Interviewer: How does a small helical binder grip a patch of greasy side chains, edged with charges and exposed backbone? That is the problem posed by ribosomal protein uS10 from TACK group archaea.

The target sequence is: MTEILRIELVSVNPESLEKVSRMFKEIADKMGVRVKGPIPLPTKRLRVTALRNPSGEGTNRYDKYELRIHKRIIDIPNPDERYIRSIMGITLPDDVKISIVLM

The starting 75-residue minibinder is: SIRMLVYLLQLLRNNQKIGRRIYNMIERDEEKGASYEEILRDLKELYEEVRPELSEESRRIVERMIEMYEREVAQ

Backbone model:
């Protein structure tokens, strides 16, 4: 029976996302734990087009806003307790959200 | 068990302060040789204390942990 520990990392800041992904991978490498990834998932793009008044009056200009939400996954097949305990101590930047699932 | 550790990890990420309290309580009970009944009782008592401060997702995680201990006790 194979269990997979999936770590999903989500951020608007790709540098922070890469740094954190590297942390999880490096811990696994040090411990001899096999990992799959980090695998990039499709970037979610949130777009808003808004009218802006360049002089405070009138509506003849548009601002386009785009928020890019980057995702990475790391899969650890047959995780052991040592790895799980070791990652419990990781401090994440405020701009990276983590989701952990055992499949 | 791996499943229990994953629940603890998820809880720590959702609420570090309360997650650490629950983790420490369970570890301390296990070091003292507490039975599953004793751990379940302690977990339920701590959960009632911290429940108002937990998100809905975190509450579900702790409730699944309780269910796991309840199954162990029922054997």
């Amino acid at each position: 029976m194979t269990e997979i520990l999936r770590i999903e990392l989500v951020s608007v800041n790709p540098e922070s996302l890469e740094k954190v992904s590297r942390m999880f991978k490096e811990i696994a490498d040090k411990m001899g734990v096999r990992v799959k990834g980090p695998i990039p998932l499709p970037t979610k793009r949130l777009r808003v087009t808004a009218l802006r008044n360049p002089s405070g009056e009138g509506t003849n200009r548009y601002d386009k806003y785009e928020l890019r939400i980057h995702k990475r996954i790391i899969d650890i097949p047959n995780p052991d307790e040592r790895y799980i305990r070791s990652i419990m101590g990781i401090t994440l930047p405020d701009d990276v959200k983590i989701s952990i699932v055992l499949m | 068990s791996i499943r229990m550790l994953v629940y603890l990890l998820q809880l720590l990420r959702n609420n570090q302060k309360i997650g650490r309290r629950i983790y420490n309580m369970i570890e301390r009970d296990e070091e003292k040789g507490a039975s599953y009944e004793e751990i379940l009782r302690d977990l339920k008592e701590l959960y009632e204390e911290v429940r108002p401060e937990l998100s809905e997702e975190s509450r579900r995680i702790v409730e699944r942990m309780i269910e796991m201990y309840e199954r162990e006790v029922a054997q």

Designer: All structures and binding effects here are model predictions, not experimental findings. The binder's first helix lies across target Ile84, Met88, Ile100 and Leu102, while its second reaches target Arg85. Each step alters the binder and is compared with the best design so far.

Interviewer: Does the Leu12→Val variant hold onto the target as well as before?

Designer: Yes, about as well, in the prediction. Either side chain in this first-helix position touches target Met88. Binder Arg20 gains a hydrogen bond to that residue's backbone, while binder Leu5 loses contact with it. The starting design stays.

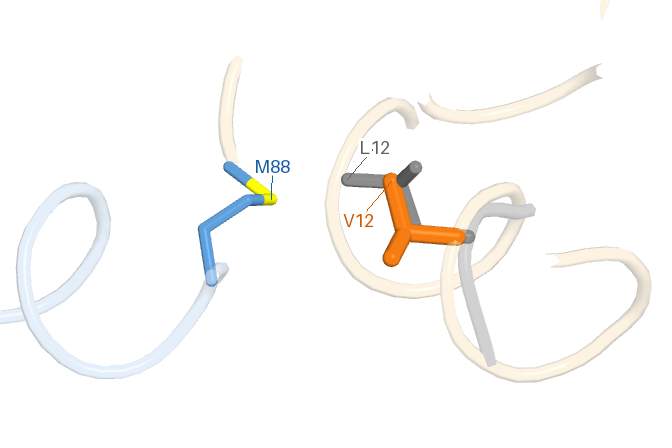
Leu12→Val beside target Met88, with the old side chain gray, the new one orange and target residues blue. Only one of the repeated predictions is pictured each time, with dashes for its possible hydrogen bonds; a bond that most other predictions lack is treated as absent in the text.

Interviewer: True or false: the Val6→Ile variant binds less tightly.

Designer: True, it is predicted to bind far less tightly. Isoleucine keeps this first-helix position's contacts with target Leu5 and Leu102 and adds Ile84, but binder Ile2 loses target Leu102. The extra carbon may crowd a snug spot, so valine stays.

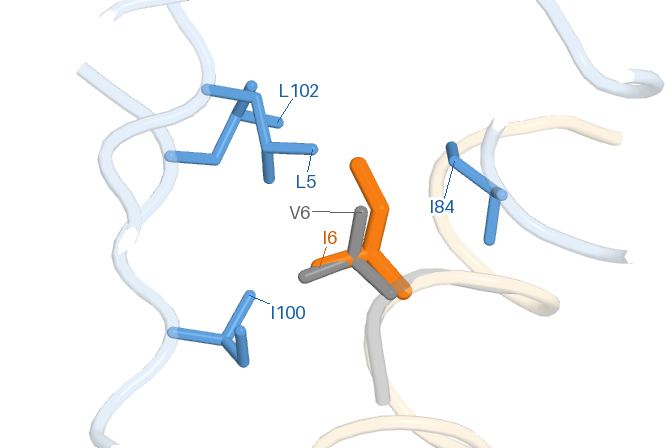
Val6→Ile with target Leu5, Ile84, Ile100 and Leu102.

Interviewer: Is Leu12→Gly a gain-of-affinity substitution?

Designer: No, it reduces predicted affinity and is dropped. Glycine has no side chain to rest against target Met88, and it tends to destabilize helices. Either could explain the loss.

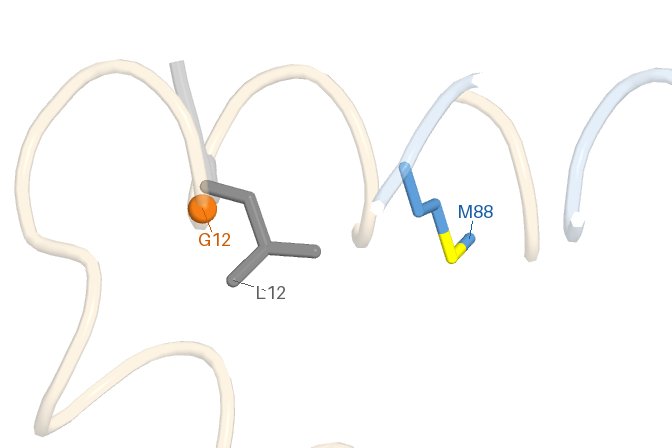
Leu12→Gly beside target Met88.

Interviewer: How does binding shift, if at all, with Arg13→Met?

Designer: Predicted binding shifts upward. Arginine, on the first helix, touches target Ile98 and hydrogen-bonds to the backbone of Ile87 and Ile90. Methionine gives up those bonds and nestles against target Met88, Leu92 and Ile98, while binder Gln10 gains a bond to the Ile98 backbone. These greasy surroundings probably suit a flexible nonpolar chain better than a charge. This becomes the best design so far.

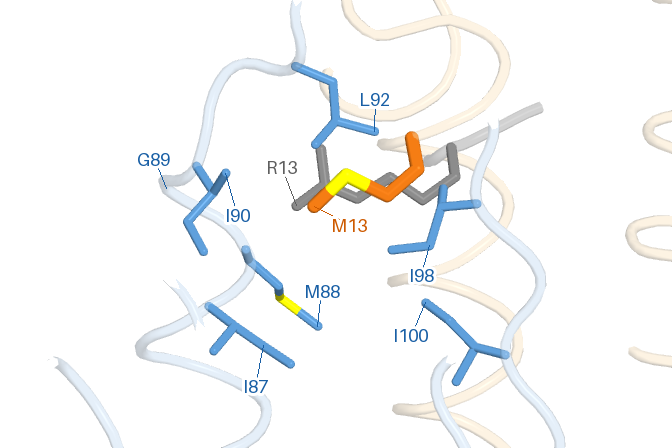
Arg13→Met among target Ile87, Met88, Gly89, Ile90, Leu92, Ile98 and Ile100.

Interviewer: Tell me whether Asn24→Arg affects binding.

Designer: It seems to: modelled binding weakens, so asparagine stays. Neither residue at this second-helix position makes lasting contact with the target, and the contacts offer no explanation.

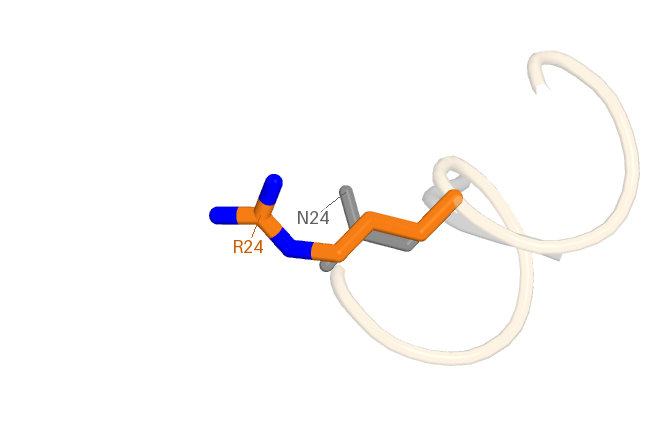
Asn24→Arg, with no target residue near enough to draw.

Interviewer: Does the binder bind better with Met68→Leu?

Designer: No, it is predicted to bind about the same, and methionine stays. Both side chains sit on the fourth helix, clear of the target. Binder Ile2 loses target Pro79 and binder Gln10 loses its bond to target Ile98, at no apparent cost.

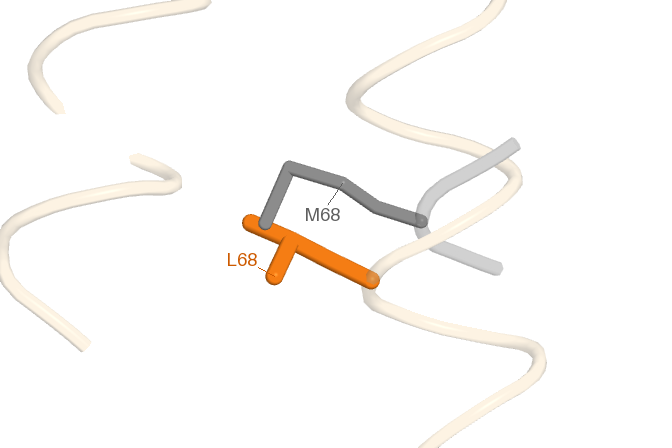
Met68→Leu, with no target residue close enough to show.

Interviewer: Does the Glu27→Asp variant hold on as well as before?

Designer: Yes, about as well by prediction. Glu27, on the second helix, forms a salt bridge with target Arg85 in the starting design, but has no stable contact in the best design so far. Nor does aspartate, so shortening the acid may have little to disrupt. Glutamate stays.

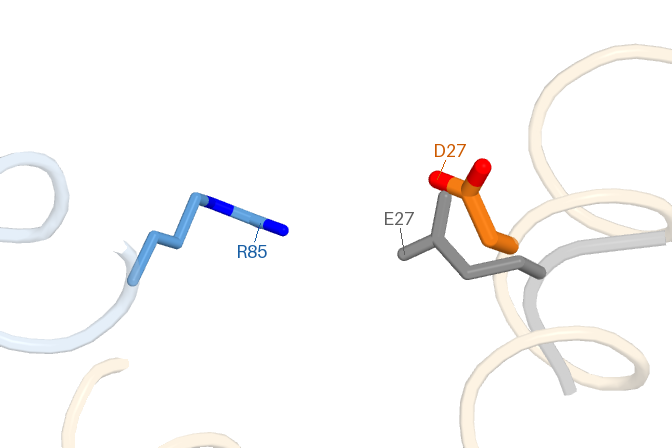
Glu27→Asp near target Arg85.

Interviewer: True or false: with Met13 in place, the Leu12→Val variant binds less tightly.

Designer: False; it is predicted to bind more tightly, and is carried forward. Valine again touches target Met88 as leucine does, and binder Arg20 again gains a bond to its backbone. Binder Gln10 trades its bond to target Ile98 for packing against Ile100. The same substitution is neutral next to Arg13, so its value seems to depend on its neighbor.

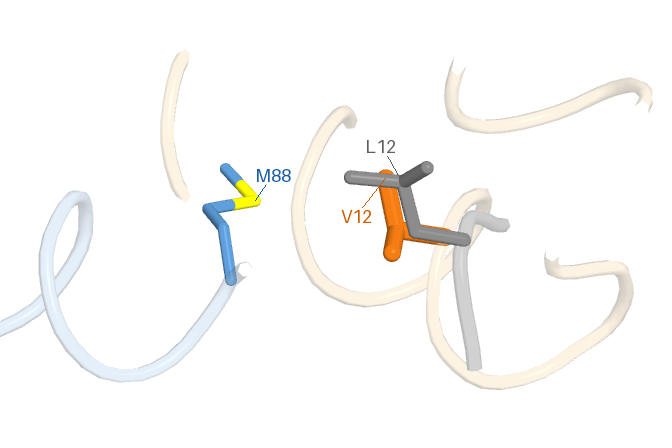
Leu12→Val beside target Met88.

Interviewer: Is Met13→Ile a gain-of-affinity substitution?

Designer: No, computed affinity falls. Isoleucine keeps target Leu92, Ile98 and Ile100 but loses Met88, and binder Gln10 no longer packs against target Ile100. Being nonpolar is apparently not enough: a shorter, branched chain may fit less well. Methionine stays.

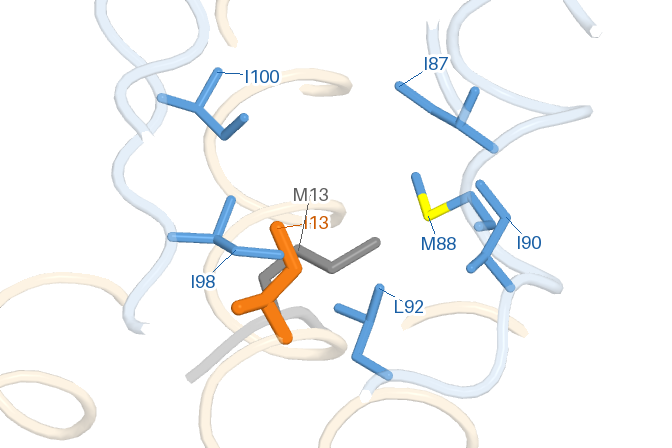
Met13→Ile among target Ile87, Met88, Ile90, Leu92, Ile98 and Ile100.

Interviewer: How does binding shift with Arg3→Leu?

Designer: It doesn't shift appreciably in the model. Both residues lean on target Leu102 from the start of the first helix, and binder Gln10 regains its bond to target Ile98. Arginine's hydrocarbon stem probably serves as well as leucine, and it stays.

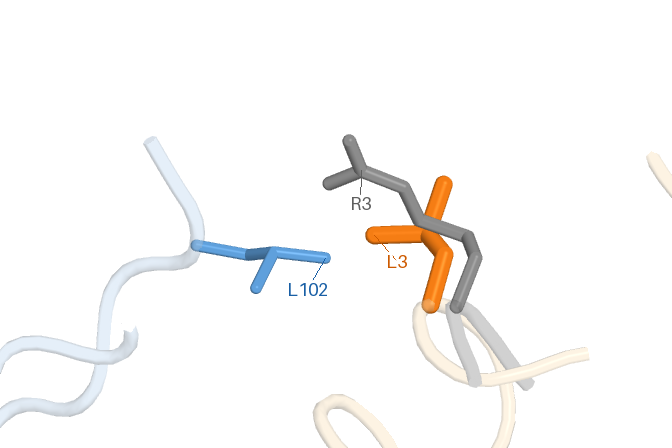
Arg3→Leu beside target Leu102.

Interviewer: Tell me whether Arg20→Lys, Tyr23→Phe and Asn24→Arg together affect binding.

Designer: They seem to: predicted binding improves, and all three second-helix substitutions are kept. Where Arg20 bonds to the backbone of target Met88, lysine lies against Gly89 and bonds to the Ile90 backbone. Phe23 keeps target Met88 and replaces tyrosine's hydrogen bond to Arg85 with packing. Position 24 still makes no lasting contact.

Elsewhere, binder Leu8 reaches target Met88, binder Gln16 bonds to the backbone of target Leu92, and binder Met13 exchanges target Met88 for Phe24. Binder Ile2 loses target Glu81. This step cannot assign credit to any one substitution.

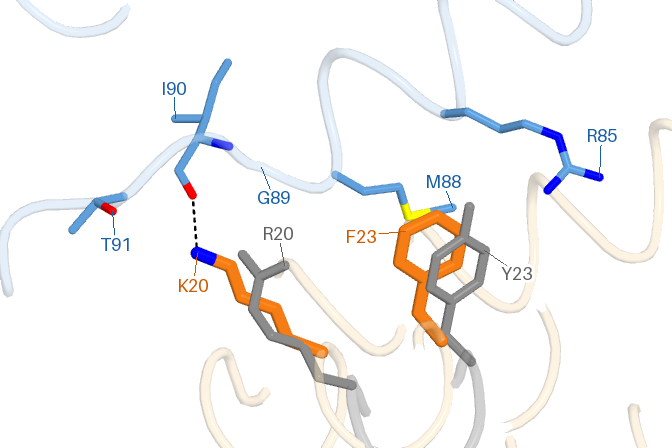
Arg20→Lys and Tyr23→Phe with target Arg85, Met88, Gly89, Ile90 and Thr91.

Interviewer: Does the binder bind better with Ser1→Asp, Leu8→Phe and Glu27→Ala?

Designer: No, far worse in the prediction, so none is kept. The binder's first residue loses a faint contact with target Glu81, which aspartate might repel. Phe8, on the first helix, only grazes target Met88, where leucine fits against it. Alanine removes the salt bridge that Glu27 makes with target Arg85 in the best design so far. Binder Val12 also loses target Met88, though binder Leu5 and Met13 gain it. Any of the substitutions could be responsible.

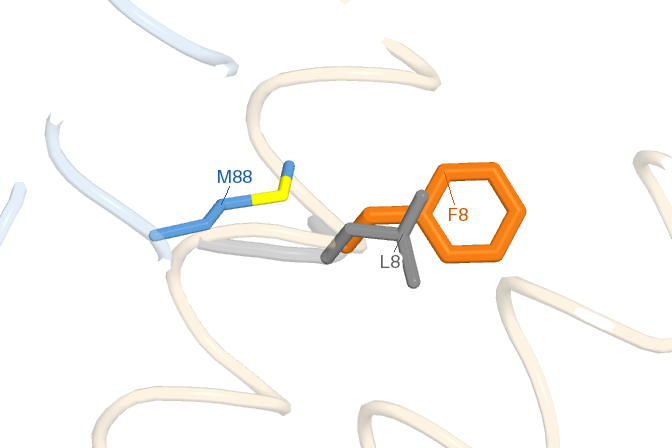
Leu8→Phe beside target Met88.

Interviewer: Does the Met13→Arg variant hold on as well as before?

Designer: No, it is expected to hold on far less well. Arginine bonds to the backbone of target Met88 and Ile90 and keeps Ile98, but gives up Phe24, Leu92 and Ile100. Binder Gln16 also loses its hold on target Ile90 and Leu92. The new bonds apparently cannot repay the lost packing, so methionine stays.

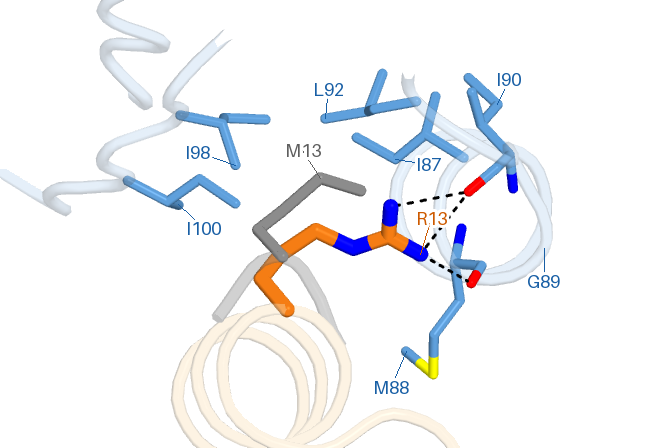
Met13→Arg among target Ile87, Met88, Gly89, Ile90, Leu92, Ile98 and Ile100.

Interviewer: True or false: the Phe23→Leu variant binds less tightly.

Designer: True, according to the prediction. Leucine keeps target Met88 but not Arg85. Binder Leu8, Met13 and Gln16 also lose contacts with target Met88, Phe24 and Leu92, respectively. A flat ring probably spans Arg85 and Met88 better, and phenylalanine stays.

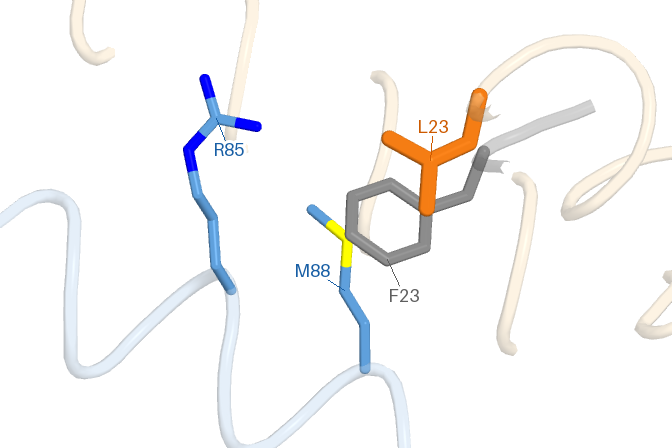
Phe23→Leu with target Arg85 and Met88.

Interviewer: Is Lys20→Arg a gain-of-affinity substitution?

Designer: No, it lowers modelled affinity. Arginine keeps lysine's contacts and adds backbone bonds to target Met88 and Gly89, yet binder Leu8, Met13 and Gln16 lose the same contacts as in the previous step. Its bulkier tip may shift how the binder sits. Lysine stays, and this reversal suggests it contributes to the earlier combined gain.

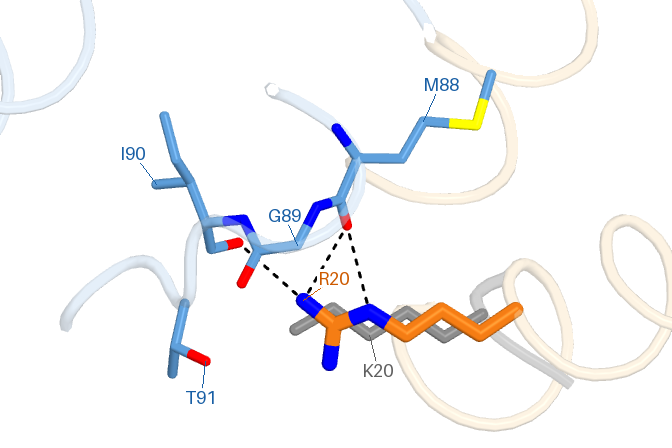
Lys20→Arg with target Met88, Gly89, Ile90 and Thr91.

Interviewer: How does binding shift with Gln10→Met, Met13→Ser and Lys20→Gly?

Designer: Predicted binding shifts sharply downward, and all three are discarded. Met10 touches target Ile100 but cannot make glutamine's bond to its backbone. Ser13 retains only target Ile98, and Gly20 has no lasting contact. Binder Gln16 loses target Ile90 and Leu92. A new salt bridge from binder Arg3 to target Glu3 doesn't make up the difference, and the blame cannot be divided.

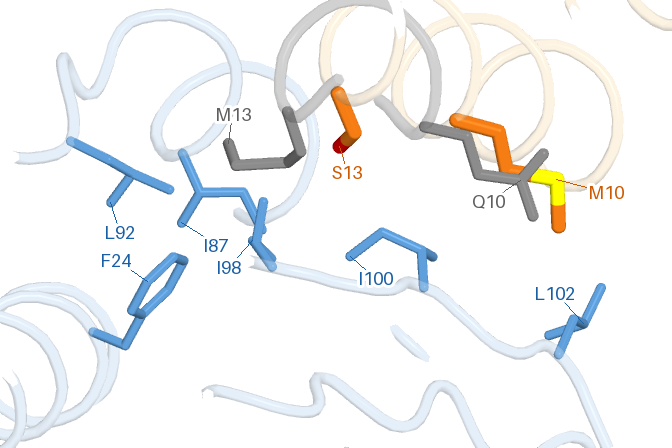
Met13→Ser and Gln10→Met with target Phe24, Ile87, Leu92, Ile98, Ile100 and Leu102.

Interviewer: Which design is best overall?

Designer: The one carrying Leu12→Val, Arg13→Met, Arg20→Lys, Tyr23→Phe and Asn24→Arg. It is predicted to bind far better than the start, with a confidently modelled interface.

Its sequence is: SIRMLVYLLQLVMNNQKIGKRIFRMIERDEEKGASYEEILRDLKELYEEVRPELSEESRRIVERMIEMYEREVAQ

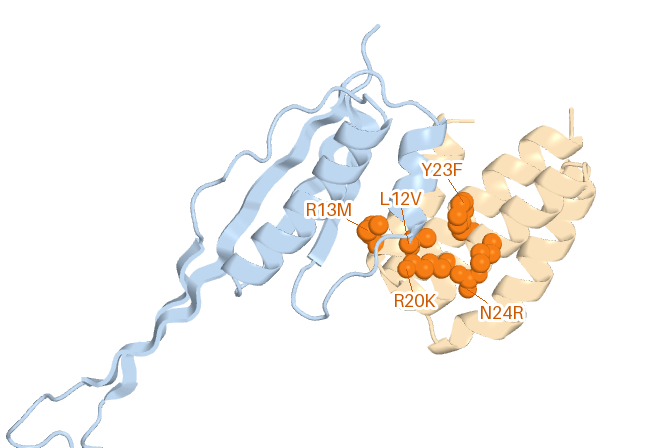
The whole final complex, with the target pale blue, the binder pale orange and side chains that differ from the start as orange spheres.

Interviewer: So what does this target want from a binder?

Designer: The predictions favor a closely fitted nonpolar face on the first helix. They favor flexible methionine at binder position 13, against target Phe24, Leu92, Ile98 and Ile100, and compact valines at 6 and 12, against target Leu102 and Met88. Binder Ile2, Leu5, Leu8 and Leu9 complete that face, though their individual worth is untested.

At the rim, they favor lysine at binder position 20, by target Gly89 and Ile90, and an aromatic ring at 23, across target Arg85 and Met88. The best design also bonds to target backbone through its Gln10 and Gln16, and pairs its Glu27 and Glu30 with target Arg85. Binder positions 3 and 68 tolerate leucine.

The predictions argue against extra bulk at 6, glycine at 12, arginine or isoleucine at 13, arginine at 20 and leucine at 23. Here they tend to favor well-fitted packing over extra hydrogen bonds.